# Nanobody contacts on the ribonuclease P protein component of Chrysiogenaceae

Target, ribonuclease P protein component (possibly one domain of it): MRTGKEFQEVYRHGKVFRNRHFVLVWHEGKPMKVGVVASKKVGNAVVRNRLKRCMREAFRLHRSHLTREGAMVLAARPSARDLKGRQVVESIVGLLRQARLL

Starting nanobody (VHH), numbered sequentially along the chain: QVQLVESGGGLVQAGGSLRLSCVVSGSISSNNVLGWYRQAPGKQRELVAAINSGGKTNYVDSVKGRFTISKDNAKKTVYLQMNSLKPEDTADYFCNLKNILDEDAQVWGQGTQVTVSS

Structure prediction before any mutation:
């Protein structure tokens, strides 16, 4: 999923939430959209693609429980490099709760 | 590569005003935040003001009501209007470009000195 031009309104007007492993940028509004980002600082392509897959899975698992509709960008920080799938989900749930989306 | 060039510093009497400029060469992304930091001798560099791609601003408490950050997207320039200057505002002022998704991806200018005499 692309995070550049498509998510400009999220960056311009959104709120930023951070924990140790991830950044969430959230902007309320239709339609519901999610972008996932892992830069080269997080790891090689194998690591980045695995993390992005885990991040998309975390969103998919909780999408129906979100209390508001909007656009979000989820970005992995370098400390997320070695997280397992369950740890990724738990950390992202924490951010969603910080944002009062769960 | 992005480069930042500050200008507009100088010597001014307390109560006076200065306007700092920072020209950005290279690409600016919607997830970039532009800001001004300052560093007085013997002190750590501190945030003064920041502005995001949507024009939202924030300031350190000590400059609220006196300093205004703004930008001109067409000129790729960010400004700091400094009014009611005090001797404690004396510092080297630095322009900064930061990525909100990767806080380690920062670019700094060379700085411009502001000296406020009593």
């Amino acid at each position: 999923m692309r995070t550049g031009k498509e998510f400009q309104e999220v960056y311009r007007h959104g709120k930023v939430f951070r924990n140790r492993h991830f950044v969430l940028v959230w902007h309320e509004g239709k339609p519901m959209k999610v972008g996932v980002v892992a830069s080269k600082k997080v790891g090689n392509a194998v690591v980045r693609n695995r993390l992005k897959r885990c991040m998309r899975e975390a969103f998919r698992l909780h999408r129906s429980h979100l209390t508001r509709e909007g656009a979000m960008v989820l970005a992995a920080r370098p400390s997320a490099r070695d997280l397992k799938g369950r740890q990724v989900v738990e950390s992202i749930v924490g951010l969603l709760r910080q944002a009062r989306l769960l | 590569q992005v480069q930042l060039v500050e200008s507009g510093g100088g010597l001014v009497q307390a109560g006076g005003s200065l306007r700092l400029s920072c020209v950005v060469s290279g690409s600016i992304s919607s997830n970039n935040v532009l800001g001004w930091y300052r560093q007085a001798p013997g002190k750590q560099r501190e945030l003064v003001a920041a502005i995001n791609s949507g024009g939202k601003t924030n300031y350190v408490d000590s400059v609220k009501g006196r300093f205004t950050i703004s930008k001109d997207n067409a000129k790729k320039t960010v400004y700091l209007q400094m009014n009611s200057l005090k001797p404690e505002d004396t510092a080297d002022y630095f322009c900064n470009l930061k990525n909100i998704l990767d806080e380690d991806a920062q670019v700094w200018g060379q700085g411009t000195q502001v000296t406020v005499s009593s």

## The binding site and the starting contacts

The target is the protein subunit of ribonuclease P, the enzyme that trims the 5′ ends of precursor tRNAs. The nanobody meets it where a helix lies beside a group of strands. The target's helix contributes Q8, Y11 and R12, and its strands contribute the small nonpolar side chains V25, V37, V73 and A75. Basic residues, R18, K41 and R77, lie around this nonpolar surface. The site therefore offers one aromatic ring, a greasy patch and several positive charges.

In the starting design, CDR1 places S30 against target Q8 and Y11, and N31 against Y11. In CDR2, the side chain of N52 and the backbone of S53 each hydrogen-bond to R12. CDR3 does the most varied work. I100 packs against Y11 and V25 while its backbone hydrogen-bonds to R18, and L101 covers Y11, V37, V73 and A75. D102 pairs its charge with K41, and E103 does the same with R18 and R77.

Both the structures and the direction of every change in binding come from computation, and no measurement has confirmed them. Each mutant below carries two substitutions and is compared with the parent, the best design up to that point.

## The nonpolar patch under L101 and the CDR2 loop

The first mutant combines S30H in CDR1 with L101K in CDR3. In the parent, S30 rests against target Q8 and Y11, while L101 sits on the patch formed by Y11, V37, V73 and A75. The mutant is predicted to bind much worse, and the parent stays as it is. The model no longer settles on a reliable arrangement, so no new contacts can be read. A likely reason is that the positive charge of lysine is poorly matched to a nonpolar patch, although S30H may share the blame.

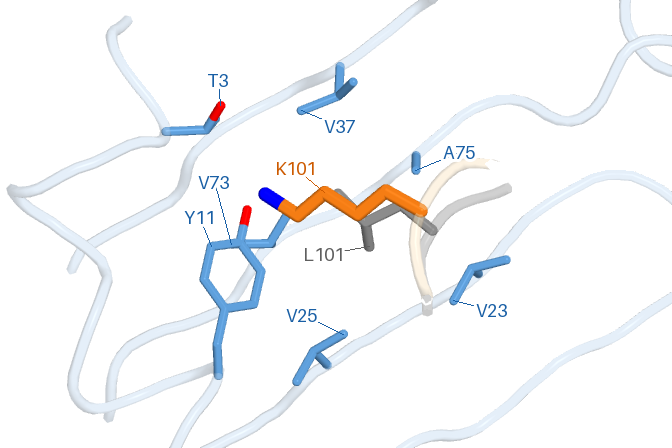
Close-up of L101K laid onto the earlier design's pose, with the old side chain gray, the new one orange, and target residues including Y11, V37, V73 and A75 blue. Each close-up shows one of several predicted models, with close polar atoms joined by dashes; the text follows the consensus of the predictions, so the two can differ.

The next mutant carries N52D and E103Q. The side chain of N52 hydrogen-bonds to the backbone of target R12, and E103 forms salt bridges with R18 and R77. This pair is expected to reduce affinity greatly, and the parent is kept. The predicted complex is too uncertain to show what replaces the old contacts. Glutamine is close to glutamate in size but has no charge, so the lost attraction to the two arginines probably matters. The share due to N52D is unknown.

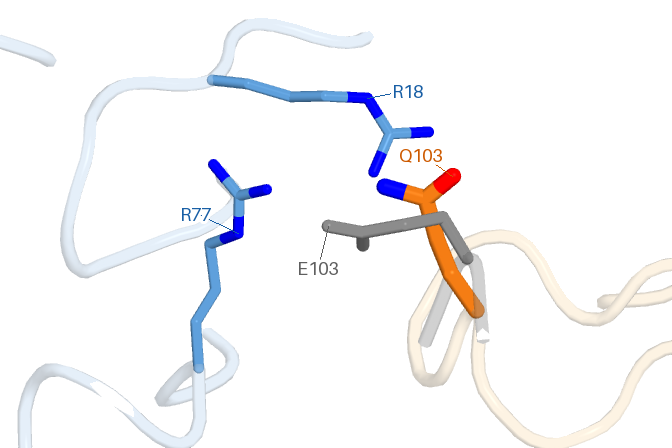
Close-up of E103Q laid onto the earlier design's pose, with target residues R18 and R77.

In the third mutant, G54P joins L101V. G54 makes only slight contact with target R12, and L101 covers the nonpolar patch as before. The mutant is predicted to bind much worse than the parent, which remains in place. Its interface cannot be modelled dependably. Valine is nonpolar but smaller than leucine, so it may leave part of the patch uncovered. G54P changes at the same time, and the two effects cannot be separated.

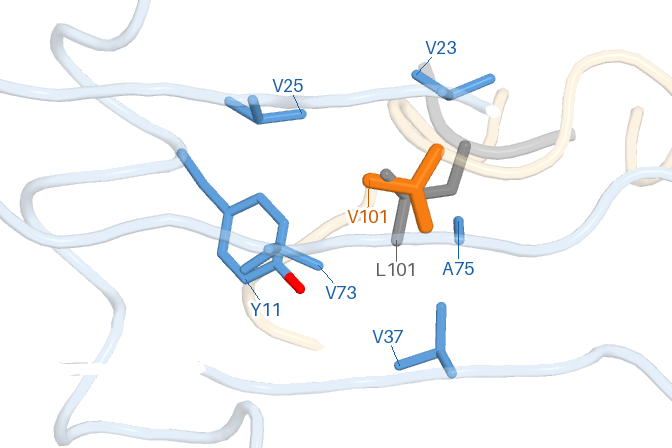
Close-up of L101V, with target residues Y11, V23, V25, V37, V73 and A75.

S53E and L101I come next. S53 offers a backbone hydrogen bond to target R12, and L101 holds its place over Y11, V37, V73 and A75. Affinity is again expected to fall sharply, and the parent carries on unchanged. No trustworthy contacts emerge for either new residue. Isoleucine matches leucine in size and greasiness, so neither property explains the result. The different shape of its side chain may count, or S53E may be responsible.

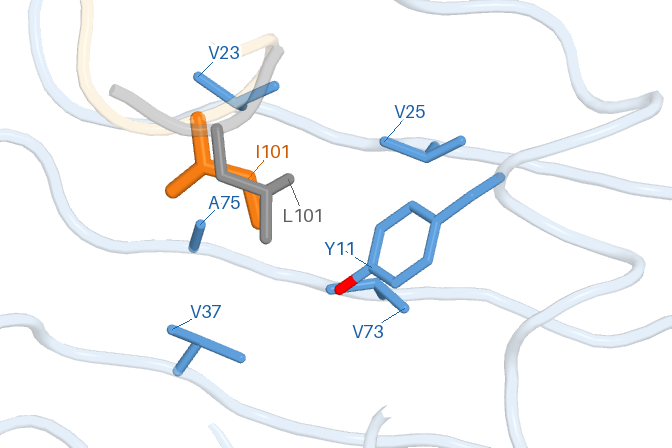
Close-up of L101I, with target residues Y11, V23, V25, V37, V73 and A75.

The fifth mutant pairs G54H with D104S. G54 lies lightly against target R12, and D104 has a similarly loose contact with K41. The prediction is for much worse binding, so the parent does not change. Here too the placement is unreliable, and the new contacts stay unknown. Histidine is far bulkier than glycine, and one plausible inference is that the tight approach to the helix has no room for it. The part played by D104S is not isolated.

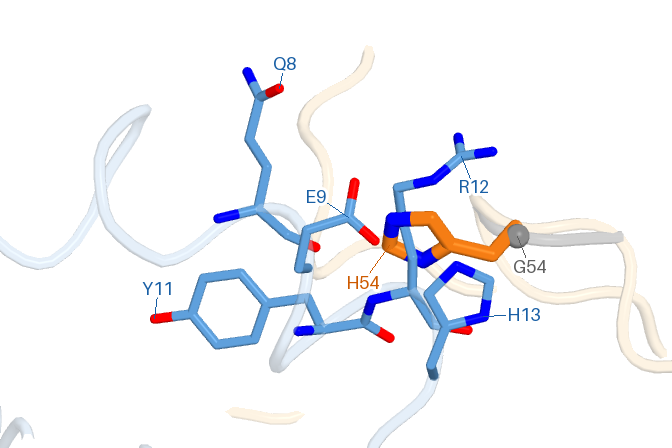
Close-up of G54H laid onto the earlier design's pose, with target residues Q8, E9, Y11, R12 and H13.

## The CDR1 edge and the end of the target's helix

S30V and D104T form the next mutant. S30 touches target Q8 and Y11, and D104 sits loosely near K41. This mutant is predicted to bind better, and it becomes the new parent. V30 keeps the same two neighbours, Q8 and Y11, while T104 gains a hydrogen bond to K41. Valine, being nonpolar, probably suits the aromatic face of Y11 better than serine does. The hydrogen bond at T104 may help as well, and the gain cannot be divided between the two.

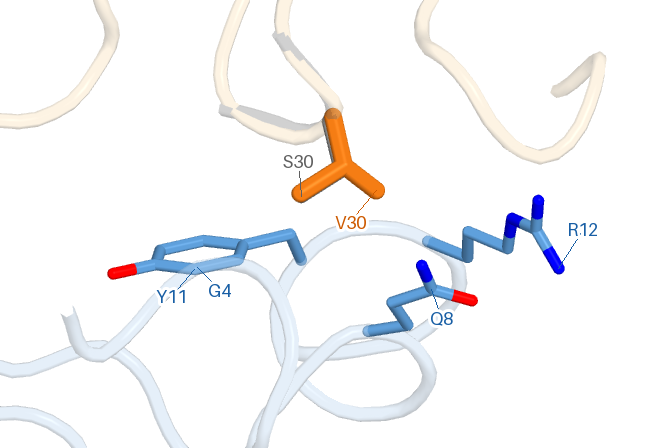
Close-up of S30V, with target residues G4, Q8, Y11 and R12.

Starting from that design, the following mutant introduces N31D and N52R. N31 packs against target Y11, and the side chain of N52 hydrogen-bonds to the backbone of R12. The pair is expected to enhance affinity, and it too is carried forward as the parent. D31 still leans on Y11. The side chain of R52 now hydrogen-bonds to the backbone of Y11 and G14, and the backbones of G54 and R12 bond to each other. In exchange, V30 gives up its contact with Q8. The greater length of arginine likely lets it reach backbone groups that asparagine does not. Whether N31D adds anything cannot be told.

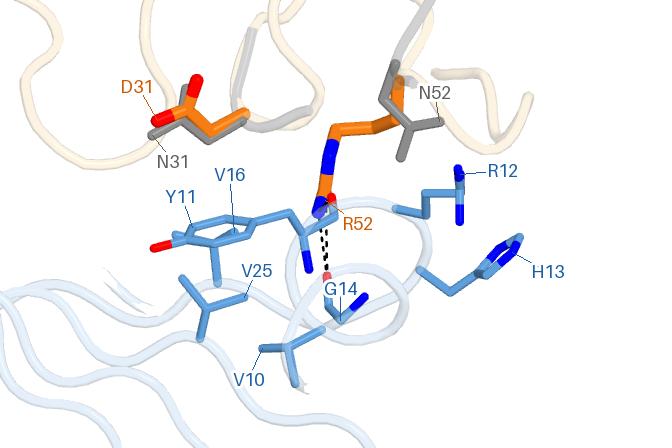
Close-up of N52R and N31D, with target residues V10, Y11, R12, H13, G14, V16 and V25.

## The CDR3 tip, from I100 to E103

The next mutant carries L101P and D102E. L101 still covers Y11, V37, V73 and A75, and D102 forms a salt bridge with target K41. The computed outcome is much worse binding, and the parent is retained. The new interface cannot be placed with any certainty. Proline's compact ring probably fills the patch less well than leucine's side chain. D102E keeps the negative charge on a longer side chain, and its own effect is hidden.

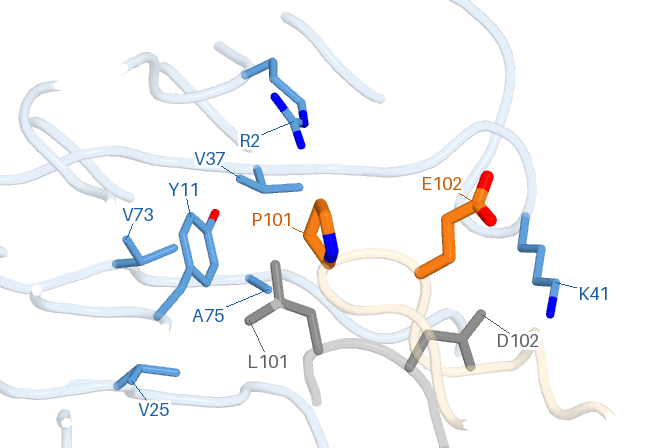
Close-up of L101P and D102E laid onto the earlier design's pose, with target residues including Y11, V37, K41, V73 and A75.

L101P then appears with a different partner, S53T. In the current parent, S53 has only marginal contact with target Y11 and R12, while L101 keeps its full set of neighbours. This combination is also predicted to bind much worse, leaving the parent as it was. No dependable contacts can be described. The shared substitution makes the poor fit of proline on the nonpolar patch the simpler inference, but neither mutant tests it alone.

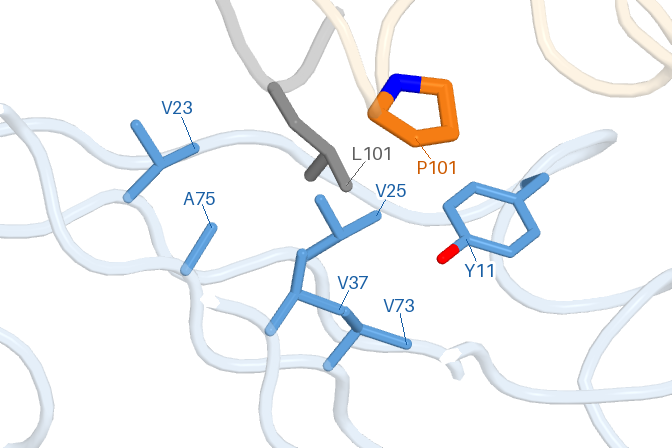
Close-up of L101P laid onto the earlier design's pose, with target residues Y11, V23, V25, V37, V73 and A75.

V30P and E103Q follow. V30 now packs against target Y11 and R12, and E103 both packs against R18 and pairs with its charge. The mutant is predicted to bind worse, though the drop is not among the large ones, and the parent is kept. This time the contacts can be read. P30 touches Q8 and Y11 but no longer R12, and Q103 stays against R18 without the salt bridge. Losing that charge pairing is a reasonable explanation, with V30P as a possible contributor.

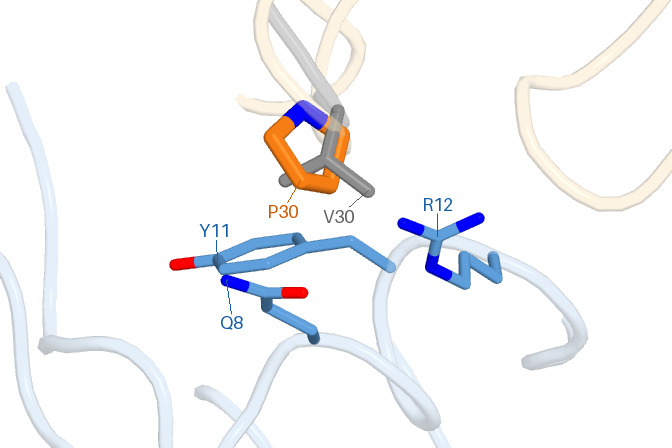
Close-up of V30P, with target residues Q8, Y11 and R12.

The same two positions change again in a mutant with V30Q and E103W. The old contacts are those just described: V30 against target Y11 and R12, E103 against R18. Affinity is expected to drop heavily, and the parent stands. The model gives no firm position for Q30 or W103. Tryptophan is large and aromatic but uncharged, so it cannot replace glutamate's salt bridge to R18, which may explain part of the loss. V30Q leaves the rest open.

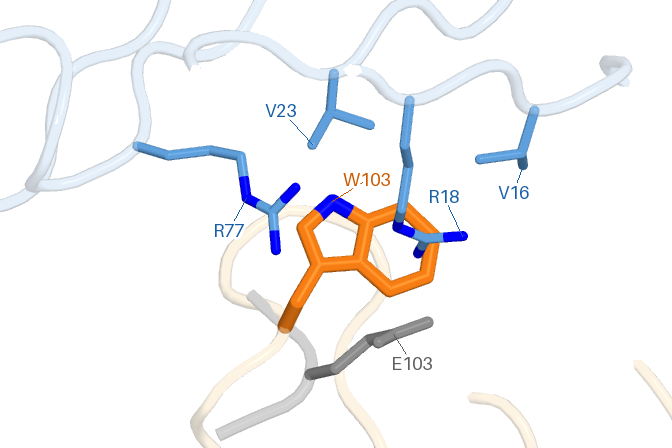
Close-up of E103W laid onto the earlier design's pose, with target residues V16, R18, V23 and R77.

I100K and L101I make up the next mutant. I100 packs against target Y11 and V25 and hydrogen-bonds to R18 through its backbone, and L101 lies beside it on the patch. The prediction is much worse binding, with no change of parent. The pose is too poorly defined to yield new contacts. Lysine probably brings an unwelcome positive charge to a nonpolar spot close to R18. L101I, which also accompanied a large predicted loss beside S53E, may add to the damage.

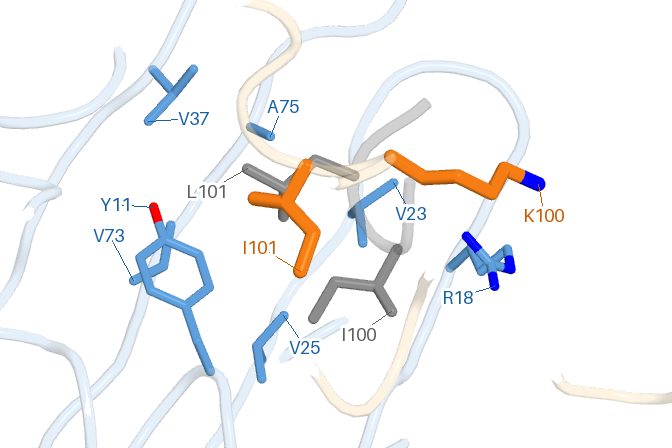
Close-up of L101I and I100K, with target residues Y11, R18, V23, V25, V37, V73 and A75.

Next, S29Q is combined with I100L. S29 has no steady contact with the target, while I100 holds Y11, V25 and the backbone bond to R18. This mutant is predicted to bind better than the parent and takes its place. L100 keeps all of those contacts and adds target V16, whereas Q29 still touches nothing steadily. Leucine is the same size as isoleucine but differently branched, which may let it reach the extra valine. The contacts point to I100L, yet S29Q is not ruled out as a contributor.

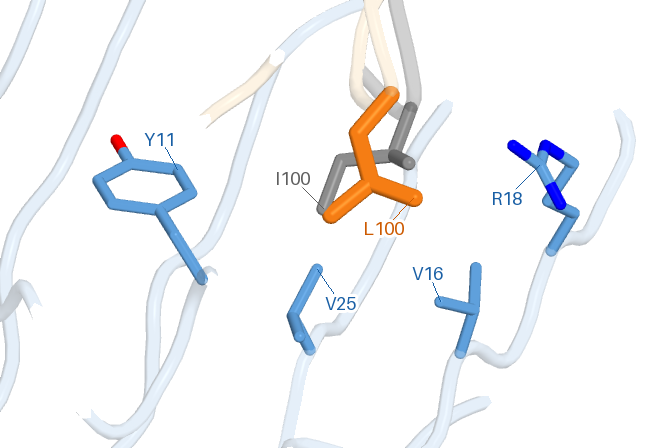
Close-up of I100L, with target residues Y11, V16, R18 and V25.

The last mutant in this region holds N99I and D102G. N99 makes no steady contact, and D102 forms the salt bridge with target K41. Binding is predicted to be much worse, and the parent is unchanged. The new arrangement cannot be trusted in detail. Glycine has no side chain to pair with K41, so the lost charge is a likely cause. Any effect of N99I is unresolved.

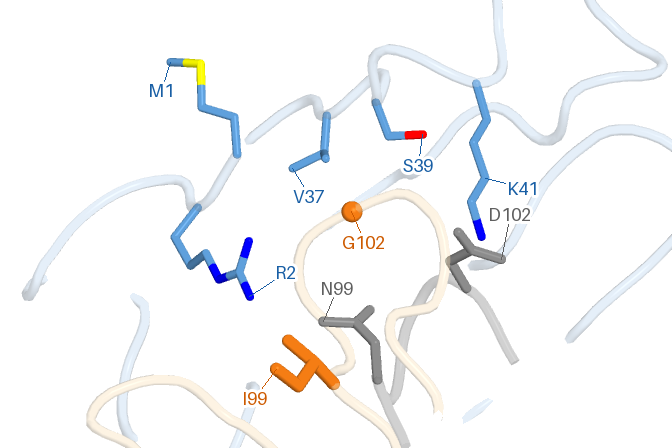
Close-up of D102G and N99I laid onto the earlier design's pose, with target residues M1, R2, V37, S39 and K41.

## The CDR2 turn at S53 and G54

Q29E and G54D are introduced together. Q29 has no steady contact, and G54 shares a backbone-to-backbone hydrogen bond with target R12. The mutant is expected to lose much of its affinity, and the parent remains. Its contacts are not resolved. A negative charge near R12 might be expected to help, so charge does not readily account for the result. The added bulk at G54 is a more plausible cause, with Q29E untested by itself.

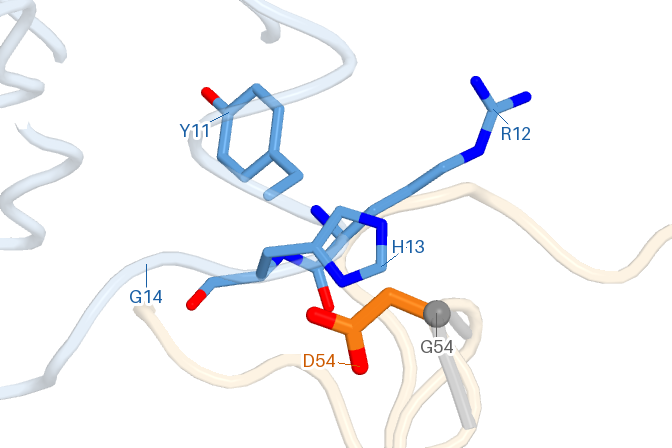
Close-up of G54D laid onto the earlier design's pose, with target residues Y11, R12, H13 and G14.

G54N and E103S form another mutant. G54 contributes its backbone bond to target R12, and E103 contributes its contact and salt bridge with R18. Much worse binding is predicted, so the parent holds. The side chain of N54 hydrogen-bonds to the backbone of R12 and packs against that residue, but S103 has no steady contact with the target. Serine is short and uncharged, so the missing salt bridge probably costs more than N54 returns.

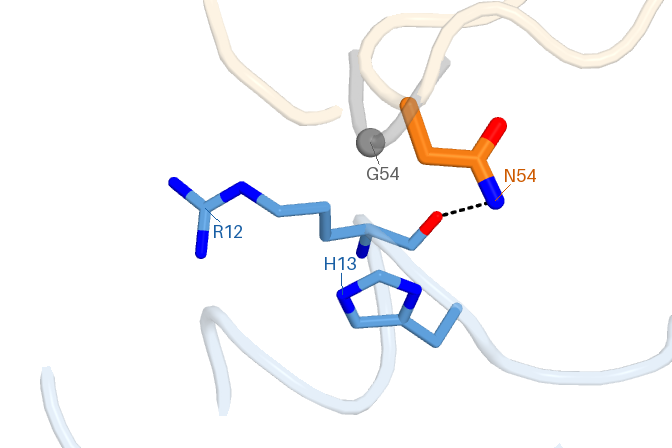
Close-up of G54N, with target residues R12 and H13.

The final mutant carries S53A and G54A. S53 grazes target Y11 and R12, and G54 keeps its backbone bond to R12. The mutant is predicted to bind much worse, and the parent is not replaced. A53 now only grazes R12, A54 packs against R12 and H13, and L101 additionally reaches M1. The backbone bond at position 54 is gone, which may matter, but these contacts do not fully explain so large a loss.

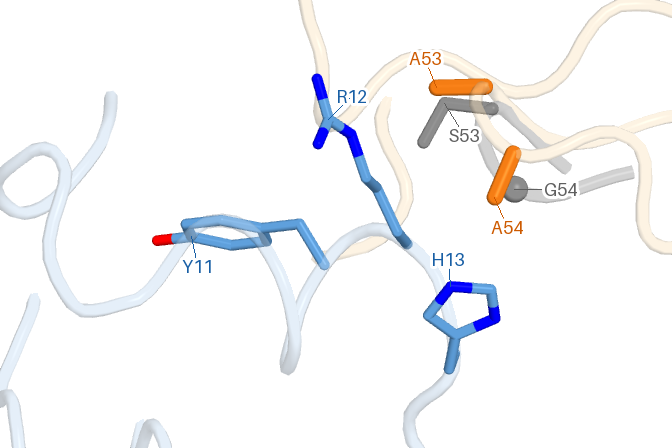
Close-up of G54A and S53A, with target residues Y11, R12 and H13.

## The final complex

The parent after all these comparisons is the mutant that gained S29Q and I100L. Relative to the starting design, it also carries S30V, N31D, N52R and D104T.

Final design: QVQLVESGGGLVQAGGSLRLSCVVSGSIQVDNVLGWYRQAPGKQRELVAAIRSGGKTNYVDSVKGRFTISKDNAKKTVYLQMNSLKPEDTADYFCNLKNLLDETAQVWGQGTQVTVSS

It is predicted to bind much better than the starting design, and its modelled interface is well defined. L100 and L101 cover the nonpolar surface, D102 and T104 engage target K41, and E103 pairs with R18. R52 and G54 hold the backbone at the end of the target's helix, while V30 and D31 pack against Y11.

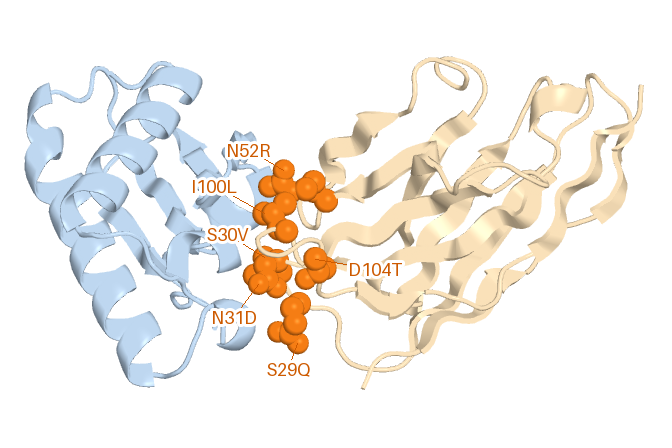
The whole final complex, with the target pale blue, the binder pale orange, and the side chains that differ from the start shown as orange spheres.

## What this target wants from a binder

The predictions favor a nonpolar CDR3 centre. At position 101 they favor leucine: lysine, valine, isoleucine and proline all accompany large predicted losses, though never as lone substitutions. Position 100 also wants a nonpolar side chain, and leucine, which reaches V16 as well as Y11 and V25, looks preferable to isoleucine. Lysine is best avoided there.

Around that centre, the predictions favor negative charge facing the target's basic residues. Glutamate at 103 suits R18, and every mutant with glutamine, tryptophan or serine there is predicted to be worse. Aspartate at 102 suits K41. Glycine removes the charge, and even glutamate, which keeps it, appears in a poor combination. At 104, threonine's hydrogen bond to K41 belongs to a favorable pair, so a charge seems unnecessary at that position.

In CDR2, a long arginine at 52 suits the exposed backbone of Y11 and G14, whereas aspartate appears only in a losing pair. Glycine at 54 is worth keeping: proline, histidine, aspartate, asparagine and alanine all come with large predicted losses. Serine at 53 is also the safer choice, although its replacements were never tested alone.

In CDR1, valine at 30 suits Y11, while histidine, glutamine and proline feature only in worse combinations. Aspartate at 31 is compatible with good predicted binding, but its own value remains unknown, as does that of glutamine at 29. For a new binder to this site, the predictions favor a leucine pair on the nonpolar patch, acidic residues beside R18 and K41, and a close, glycine-containing turn against R12.